The most distinctive feature of this site is a phenylalanine second from the end of the target chain: a greasy aromatic ring on a loop, with a lysine just before it. Around it, helices bring more positive charge and a few nonpolar side chains, while nearby strands and loops add histidines, glycines and small polar residues. The target is the cupin type-2 domain-containing protein from Acidobacteriaceae, a member of a family built around a small β-barrel. The binder is a minibinder of 79 residues with three helices.

Target sequence: MKPQDVVVDTNAVTMQETGHSGIQFLASPELTGSRSLAFLRGTVEGGGNIHLHAHADTECFYILEGEMEMYQDLGGKGAWQKVRQGELALIGSNVKHAWRNSSSLPCVCLIITGGDVFRYLLEVIEYRKNALQQGTPRQAMLKKIKDLATETHGWFATPEENAAIGLKFG

Starting design: SFSFDFGSLSPEERQAAMEELYEEAMEIIEEMEENGDEDVDEAREYIGSDDDDDGSSSYTERVIDYGAWLDSILYNPFL

Predicted complex (target, then binder):
């Protein structure tokens, strides 16, 4: 696949809202010309979080607006670290990580990642819209979402693992 | 729906919302058990039993939290 010479007007990209977050698909692997390069813009609302998870694709979060806390498990000892506007968070292949926005304001970030993460998000969001419209049971949805994560070389931590790092959902 | 704004509720309204969330979470867990879903073992390990209430969190709160986690995965599958 060869890269295309293009300028993307990111302000024209439709936001796909998902819970307390929003995702804009800025540049696909087809557009970048590399299966290992894709661009997203993420918005995490105040009080929102992103579960503990991992995937083979590496990731970068460049904070455009606001701030979040990132957790990384680097060899069995992890910590929450604040990441502020203008800072870059780097996430290695298969490193467990999570995010939380403990502020009252949105955090907006540029996300640079690979084609697997891009595909996962695109397919999960589309699947969820269809499944909710059809009244699909939550158990079946969870199984499908876990299958999509596996197909894109990712996985989700258990509720116990999330609680161990201080994430609560109720 | 698992989502409630507890901050705007009276104590009676909050209790009713918690009971509803508990019932919803238990229905999902029971369905998982009927289908032999391996995820039920993870839920049971996280929730524990009523006897595990040591004052840090109640059994009811852990059941509700599991249900909210599940709903969060379904609604916010951000990676």
């Amino acid at each position: 696949m060869k890269p295309q010479d293009v300028v993307v007007d990111t302000n024209a990209v439709t936001m796909q809202e998902t819970g307390h977050s929003g995702i804009q698909f800025l540049a696909s692997p087809e557009l970048t010309g590399s299966r290992s390069l894709a661009f997203l813009r993420g918005t995490v609302e105040g009080g929102g979080n992103i579960h503990l998870h991992a995937h083979a694709d590496t990731e970068c979060f460049y904070i455009l607006e606001g701030e979040m806390e990132m957790y990384q498990d680097l060899g069995g000892k992890g910590a929450w670290q604040k990441v502020r506007q203008g800072e870059l968070a780097l996430i290695g292949s298969n490193v467990k990580h999570a995010w939380r926005n403990s502020s009252s304001l949105p955090c907006v970030c540029l996300i640079i990642t690979g084609g697997d993460v891009f595909r996962y998000l695109l397919e999960v969001i589309e699947y969820r819209k269809n499944a909710l419209q059809q009244g699909t049971p939550r158990q079946a949805m969870l199984k499908k979402i876990k299958d999509l994560a596996t197909e894109t070389h990712g996985w989700f931590a258990t509720p116990e693992e999330n609680a161990a790092i201080g994430l609560k959902f109720g | 729906s698992f989502s409630f704004d507890f901050g705007s509720l009276s104590p009676e309204e909050r209790q009713a919302a918690m009971e509803e969330l508990y019932e919803e979470a238990m229905e999902i867990i029971e369905e998982m058990e009927e289908n032999g879903d391996e995820d039920v073992d993870e839920a049971r390990e996280y929730i524990g039993s009523d006897d595990d209430d040591d004052g840090s969190s109640s059994y009811t709160e852990r059941v509700i939290d599991y249900g909210a986690w599940l709903d969060s995965i379904l609604y916010n599958p951000f990676l």

No laboratory has tested any of this: the structures are computed, and each effect is called from how a structure prediction model rates the interface. The starting design has no reliably predicted placement on the target, so its own contacts cannot be described. Each variant below is built on the best design so far and compared with it.

## Variant 1: Y46→F

Relative to the starting design, Y46→F is predicted to favor complex formation with the target, and it becomes the best design so far. Position 46 is on the binder's helix 2. What the tyrosine did is unknown, since the start has no dependable pose. The new phenylalanine rests against P159, E160 and A163 of the target. Losing the hydroxyl leaves a purely nonpolar ring, which probably suits the proline and alanine.

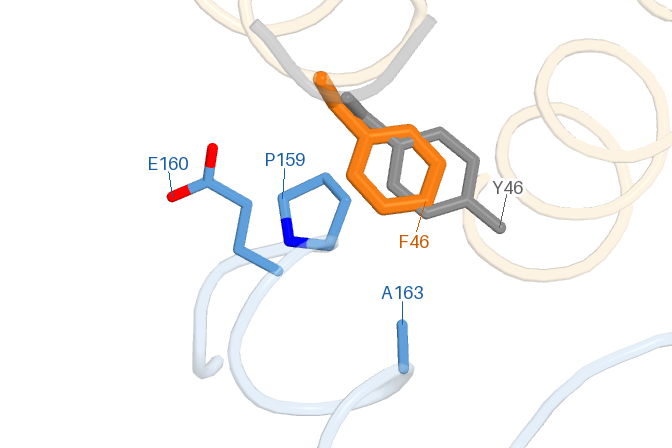
Close-up of Y46→F, with the old side chain in gray, the new one in orange and target residues P159, E160 and A163 in blue. Throughout, dashed lines are the polar contacts of just the one model drawn; some don't hold up in repeat predictions, and the text doesn't count them.

## Variant 2: E31→Y with E61→V

The predicted effect of E31→Y and E61→V on binding is strongly unfavorable, so the best design so far stays in place. E31, on helix 1, had only a light touch on the target's R138 and Q139, while E61, on helix 3, lay against F169. The variant has no trustworthy pose, so its new contacts cannot be read. Tyrosine is much bulkier than glutamate, which may fit poorly beside Q139, but the two substitutions cannot be separated.

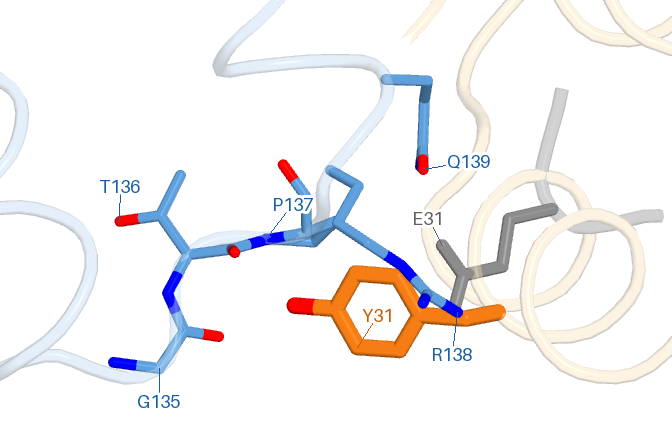
Close-up of E31→Y, laid onto the earlier design's pose, with target residues G135, T136, P137, R138 and Q139.

## Variant 3: E61→K with D65→S and N76→H

Together, E61→K, D65→S and N76→H appear to compromise predicted binding, and the variant is set aside. On helix 3, E61 lay against F169, and D65 met K168 while its side chain hydrogen-bonded to the backbone of F169. N76, in the loop after that helix, bonded to S21 and to the backbone of N49, and also lay against T18. None of this can be traced in the variant, whose pose is uncertain. Histidine is larger than asparagine and may not keep N76's bonds, though any of the three changes could be responsible.

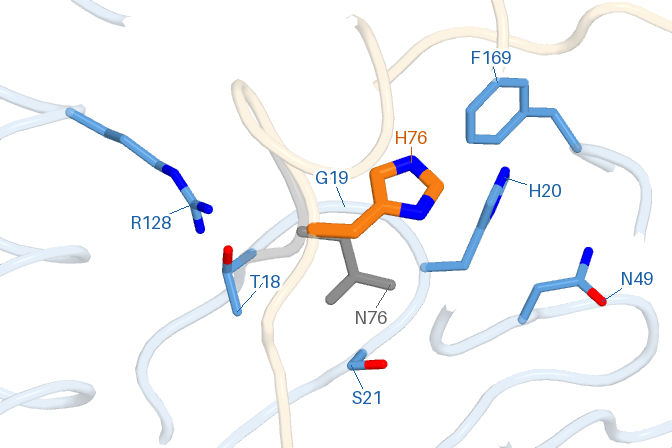
Close-up of N76→H, with target residues T18, G19, H20, S21, N49, R128 and F169.

## Variant 4: F4→Y with W69→Y and Y75→M

The binder is altered by F4→Y, W69→Y and Y75→M, and its predicted grip on the target is tightened. This is now the best design so far. Position 4 has no steady contact before or after. On helix 3, W69 covered H51, P159 and N162 and hydrogen-bonded to the backbone of A157; Y69 keeps that bond and lies against T158 and P159. Tyrosine, like tryptophan, joins an aromatic ring to a polar group, which may be why the swap is tolerated. M75 only brushes T18, G19 and R128, where Y75 made backbone bonds to T18 and G19 and met L132. Elsewhere, E31, N35 and D37 gain hydrogen bonds to Q139. No single substitution can claim the improvement.

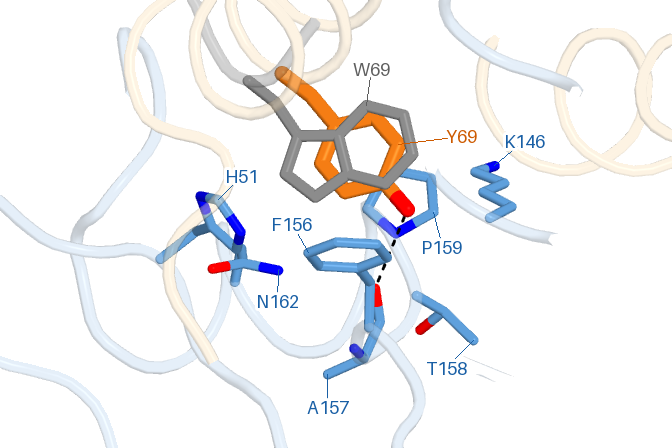
Close-up of W69→Y, with target residues H51, K146, F156, A157, T158, P159 and N162.

## Variant 5: I28→P with I73→K and M75→F

The trio I28→P, I73→K and M75→F is predicted to weaken binding to the target greatly, and it is not carried forward. P28, on helix 1, still leans on R138. On helix 3, F75 gains backbone bonds to T18 and G19 and covers R128 and L132, yet K73 keeps only F156, where I73 also met H51 and L142. Helix 1 loses E27's salt bridge with R138 and E31's bond to Q139. A charged lysine is probably a poor match for nonpolar L142 and F156, but its share of the loss is not isolated.

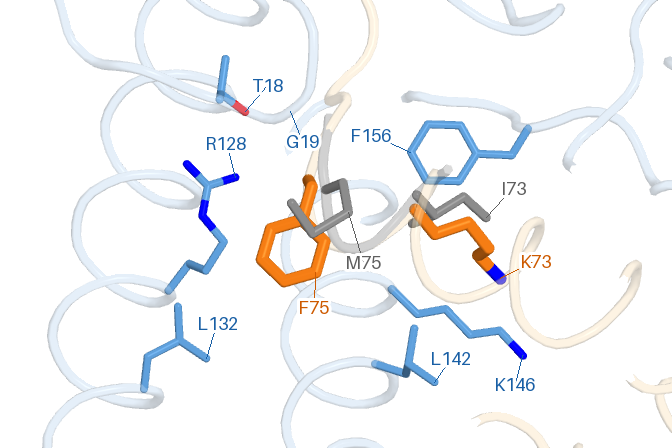
Close-up of I73→K and M75→F, with target residues T18, G19, R128, L132, L142, K146 and F156.

## Variant 6: F2→I with E31→Q

Relative to the best design so far, F2→I with E31→Q is predicted to favor complex formation with the target, and the variant takes over as the best. I2, in the opening loop, makes only slight contact with H20 and F169, much as F2 did with F169. Q31 keeps everything E31 had: contact with Q139 and a side-chain bond to its backbone. The larger change is elsewhere on helix 1, where A17, M18 and L21 now lie against F169, although E27 loses its salt bridge with R138. Gathering nonpolar side chains around that ring is a likely benefit, but which substitution brings it about is unclear.

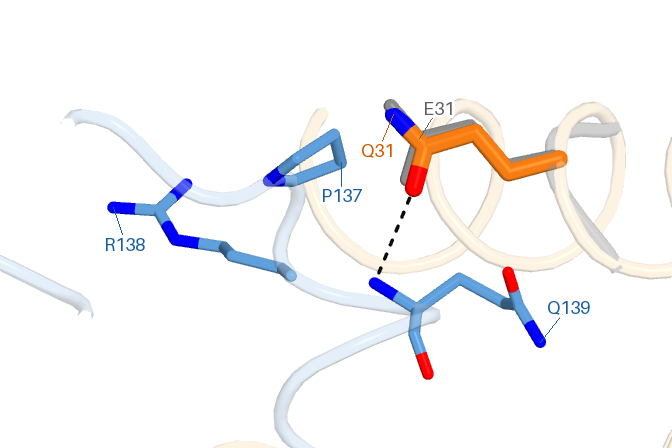
Close-up of E31→Q, with target residues P137, R138 and Q139.

## Variant 7: S3→P with N35→A and F78→A

The predicted effect of S3→P, N35→A and F78→A on binding is null, and the best design so far is kept. P3 grazes H20 just as S3 did. A35, on helix 1, loses the hydrogen bond to Q139. In the final loop, F78 filled a space between S21, I23, I50 and L121, while A78 reaches only I50. Y4 gains contact with G47 and G48, and M32 with Q139. The contacts do not show why such losses cost nothing here.

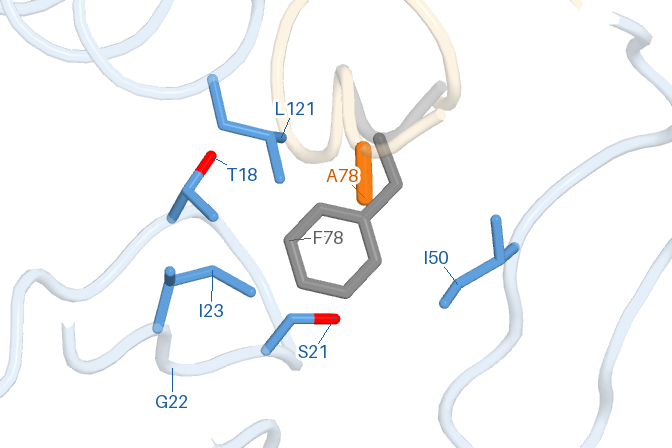
Close-up of F78→A, with target residues T18, S21, G22, I23, I50 and L121.

## Variant 8: I2→V with L74→F and P77→A

In combination, I2→V, L74→F and P77→A appear to compromise predicted binding, and the variant is dropped. V2 loses its faint contact with H20 and F169. F74, on helix 3, trades a backbone bond to R128 and contact with R138 and L142 for contact with R128 and I145, keeping M141. P77 had a backbone bond to Y120 and covered V124, R128 and I145; A77 meets only I50. N76 also loses its bonds to T18, S21 and N49. The smaller alanine probably covers too little surface, though the trio cannot be untangled.

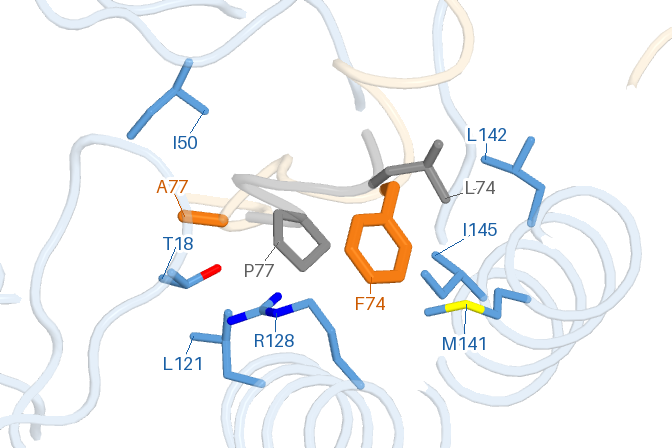
Close-up of L74→F and P77→A, with target residues T18, I50, L121, R128, M141, L142 and I145.

## Variant 9: L79→I

The binder is altered by L79→I alone, and its predicted grip on the target is loosened. The best design so far stands. L79, the last residue, nestles among H53, Y120, A149, G154 and F156. In the variant the whole pose shifts: I79 meets I50 and F61 instead and makes backbone bonds to H53, H97 and W99, while A17, M18 and L21 leave F169. Leucine and isoleucine match in size and polarity, so simple chemistry does not explain the move.

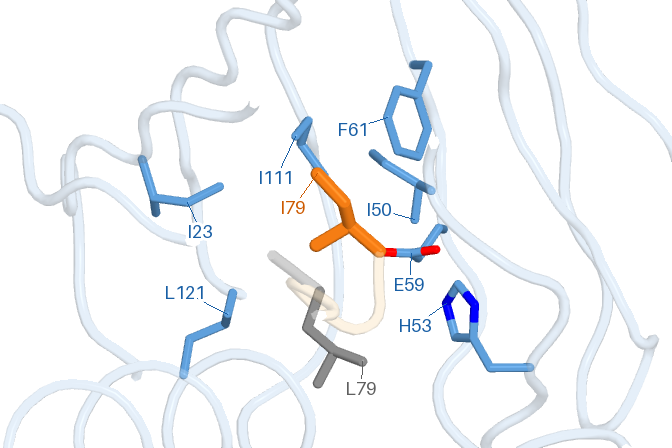
Close-up of L79→I, with the old binder laid onto the new pose and target residues I23, I50, H53, E59, F61, I111 and L121.

## Variant 10: D65→Q with L79→I

The pair D65→Q and L79→I is predicted to leave binding to the target unchanged, and the best design so far remains. D65 bonded to the backbone of F169 and sat against K168; Q65 only skims F169. I79 stays in its pocket this time, touching H55, Y120, A149 and F156. F6 gains contact with G170 and A68 with F169, perhaps making up for A17's lost contact with F169.

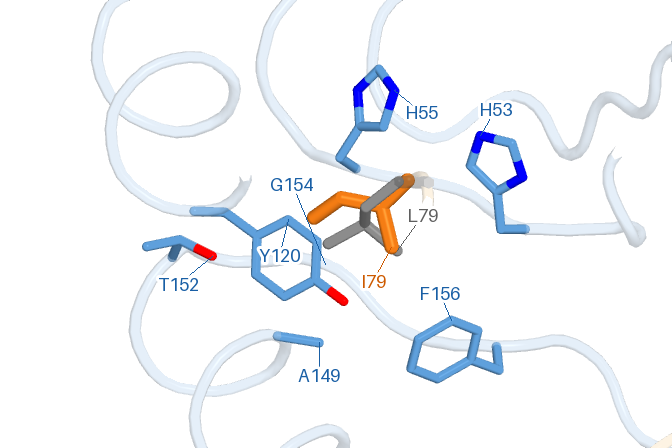
Close-up of L79→I, with target residues H53, H55, Y120, A149, T152, G154 and F156.

## Variant 11: F6→L with E24→L and L79→I

Relative to the best design so far, F6→L, E24→L and L79→I are together predicted to leave complex formation with the target unaffected, so nothing is carried forward. L6, in the first loop, still covers F169, as a nonpolar side chain plausibly can. On helix 1, L24 stays against R138 but gives up E24's salt bridge. I79 again sits among H53, H55, Y120, A149 and F156, and D65 gains a bond to the backbone of G170.

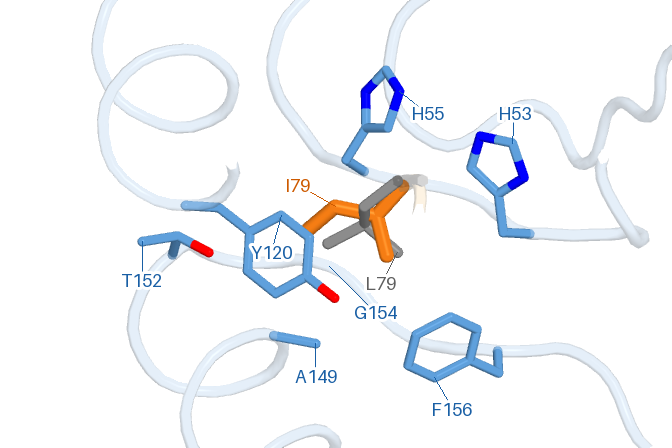
Close-up of L79→I, with target residues H53, H55, Y120, A149, T152, G154 and F156.

## Variant 12: E23→D

The predicted effect of E23→D on binding is null, and the best design so far does not change. Position 23, on helix 1, has no steady contact with the target in either form. The charge is also the same, so little effect would be expected. N76 loses its bond to T18, without visible cost.

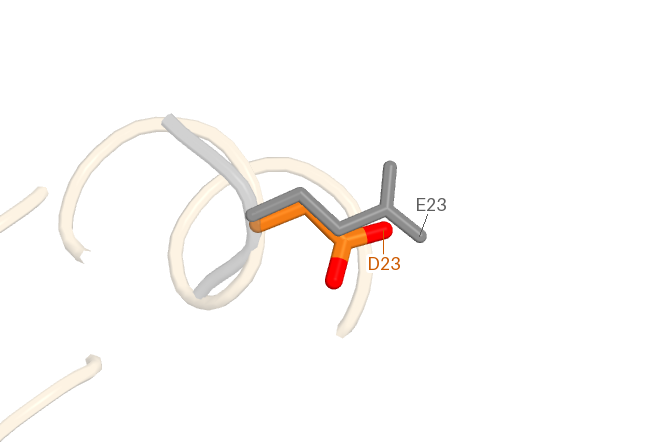
Close-up of E23→D, with no target residue close enough to be drawn.

## Variant 13: E45→H with I64→M

As a pair, E45→H and I64→M appear to be neutral for predicted binding, and the best design so far is retained. E45, on helix 2, sits near the target's E160, negative beside negative; H45 has only slight contact there, and easing the repulsion brings no visible gain. M64, on helix 3, covers F169 as I64 did, probably because both are nonpolar.

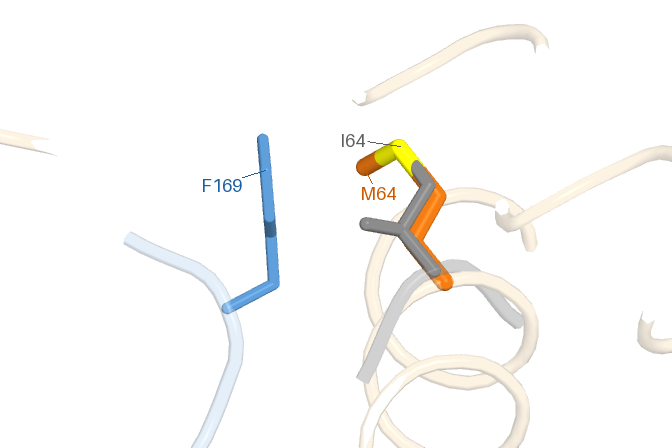
Close-up of I64→M, with target residue F169.

## Variant 14: D5→N with Y69→R and L79→Y

The binder is altered by D5→N, Y69→R and L79→Y, and its predicted grip on the target is greatly loosened. The best design so far stays. D5 only grazed G46 and G47, but Y69 bonded to the backbone of A157 and covered T158, P159 and N162, and L79 filled its pocket by H53 and F156. The variant has no dependable pose. Replacing an aromatic ring with a charged arginine beside P159 may be part of the trouble, as may the bulkier Y79.

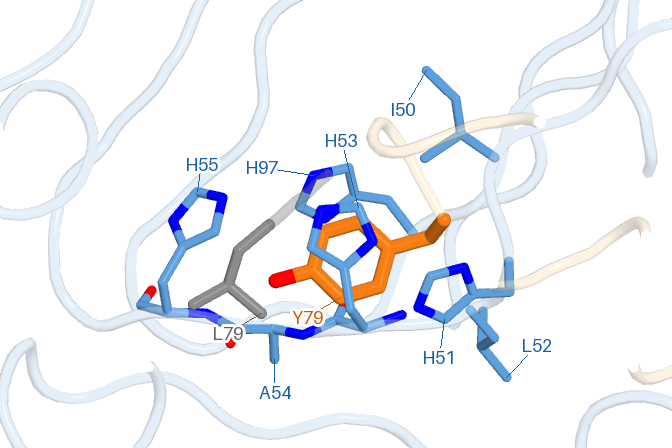
Close-up of L79→Y, laid onto the earlier design's pose, with target residues I50, H51, L52, H53, A54, H55 and H97.

## Variant 15: F6→L with I73→M and M75→S

The trio F6→L, I73→M and M75→S is predicted to weaken binding to the target greatly, and it is rejected. M73 keeps L142 and F156 and adds H51, while S75 keeps its backbone bond to G19 and adds one to T18, so neither site explains the drop. The losses gather at F169, which L6, A17, M18 and L21 no longer cover. Less nonpolar cover on that ring is the likeliest reason, though its trigger is unclear.

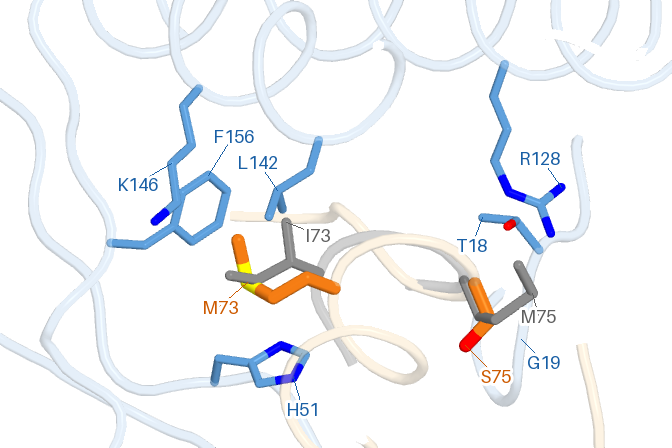
Close-up of I73→M and M75→S, with target residues T18, G19, H51, R128, L142, K146 and F156.

## Variant 16: S3→D with I64→S and L70→I

Relative to the best design so far, S3→D, I64→S and L70→I are together predicted to disfavor complex formation with the target strongly. The variant is not kept. D3 loses S3's faint contact with H20. I70, on helix 3, keeps L142 and adds R138. S64 no longer reaches F169, and A17, M18 and L21 leave it too. Serine is small and polar, so it probably cannot replace isoleucine against the ring.

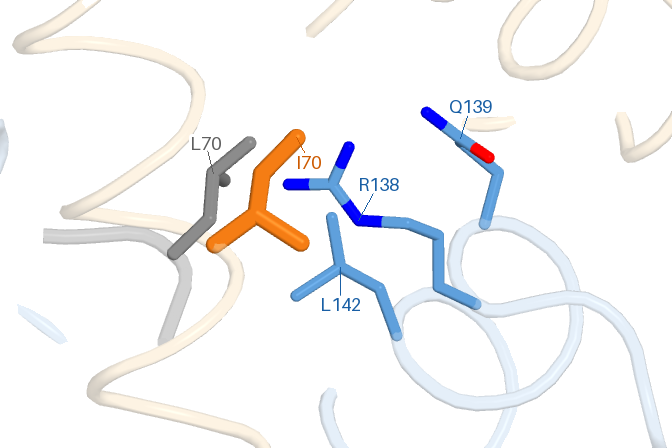
Close-up of L70→I, with target residues R138, Q139 and L142.

## Variant 17: F78→A

The predicted effect of F78→A, made alone, is strongly unfavorable, and the best design so far holds. A78 has only slight contact with I50, H53, Y120, L121 and F156, where F78 lay firmly against S21, I23, I50 and L121. A17, M18 and L21 also come away from F169. Alanine is probably too small to fill the space. Yet the same substitution cost nothing alongside S3→P and N35→A, so either those changes offset it or the prediction is unsteady here.

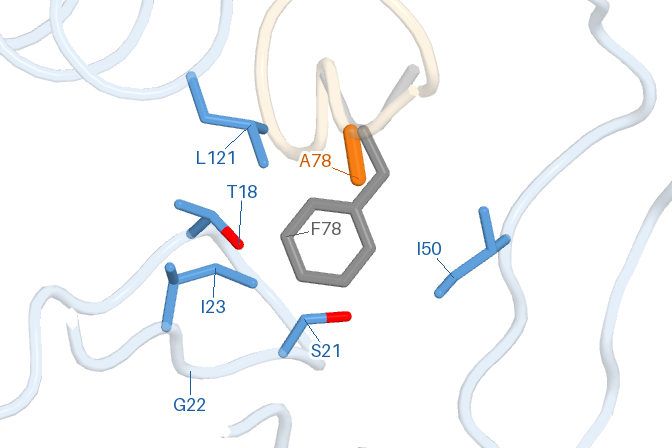
Close-up of F78→A, with target residues T18, S21, G22, I23, I50 and L121.

## The best design and what this site asks for

The best design overall is variant 6, which carries F2→I, F4→Y, E31→Q, Y46→F, W69→Y and Y75→M. It is predicted to bind far better than the start.

Final design: SISYDFGSLSPEERQAAMEELYEEAMEIIEQMEENGDEDVDEAREFIGSDDDDDGSSSYTERVIDYGAYLDSILMNPFL

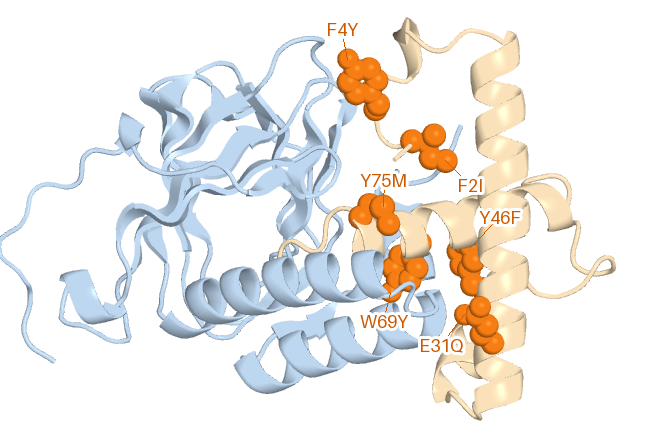
The whole final complex, with the target in pale blue, the binder in pale orange and the side chains that differ from the start as orange spheres.

The predictions favor a binder that surrounds F169 with nonpolar side chains: F6, A17, M18, L21 and I64. Methionine also serves at 64, whereas serine appears in a variant that fares far worse. Near P159, an aromatic side chain suits position 46, and Y69 adds a bond to A157; arginine at 69 is best avoided, though it was only tried in company.

The end of the binder needs bulk. F78 fills the space by I23, I50 and L121, and alanine there is risky, if not always costly. Leucine is the safer choice at 79, since isoleucine is worse alone but neutral in two combinations. P77 and N76 look worth keeping, on less certain evidence. I73 should stay nonpolar against L142 and F156, and a lysine there is a poor bet.

Polar contacts with R138 and Q139 seem helpful but replaceable: Q31 works well, and losing E24's salt bridge or N35's hydrogen bond was tolerated in combinations. The same holds for D65 beside K168, where glutamine passed without harm.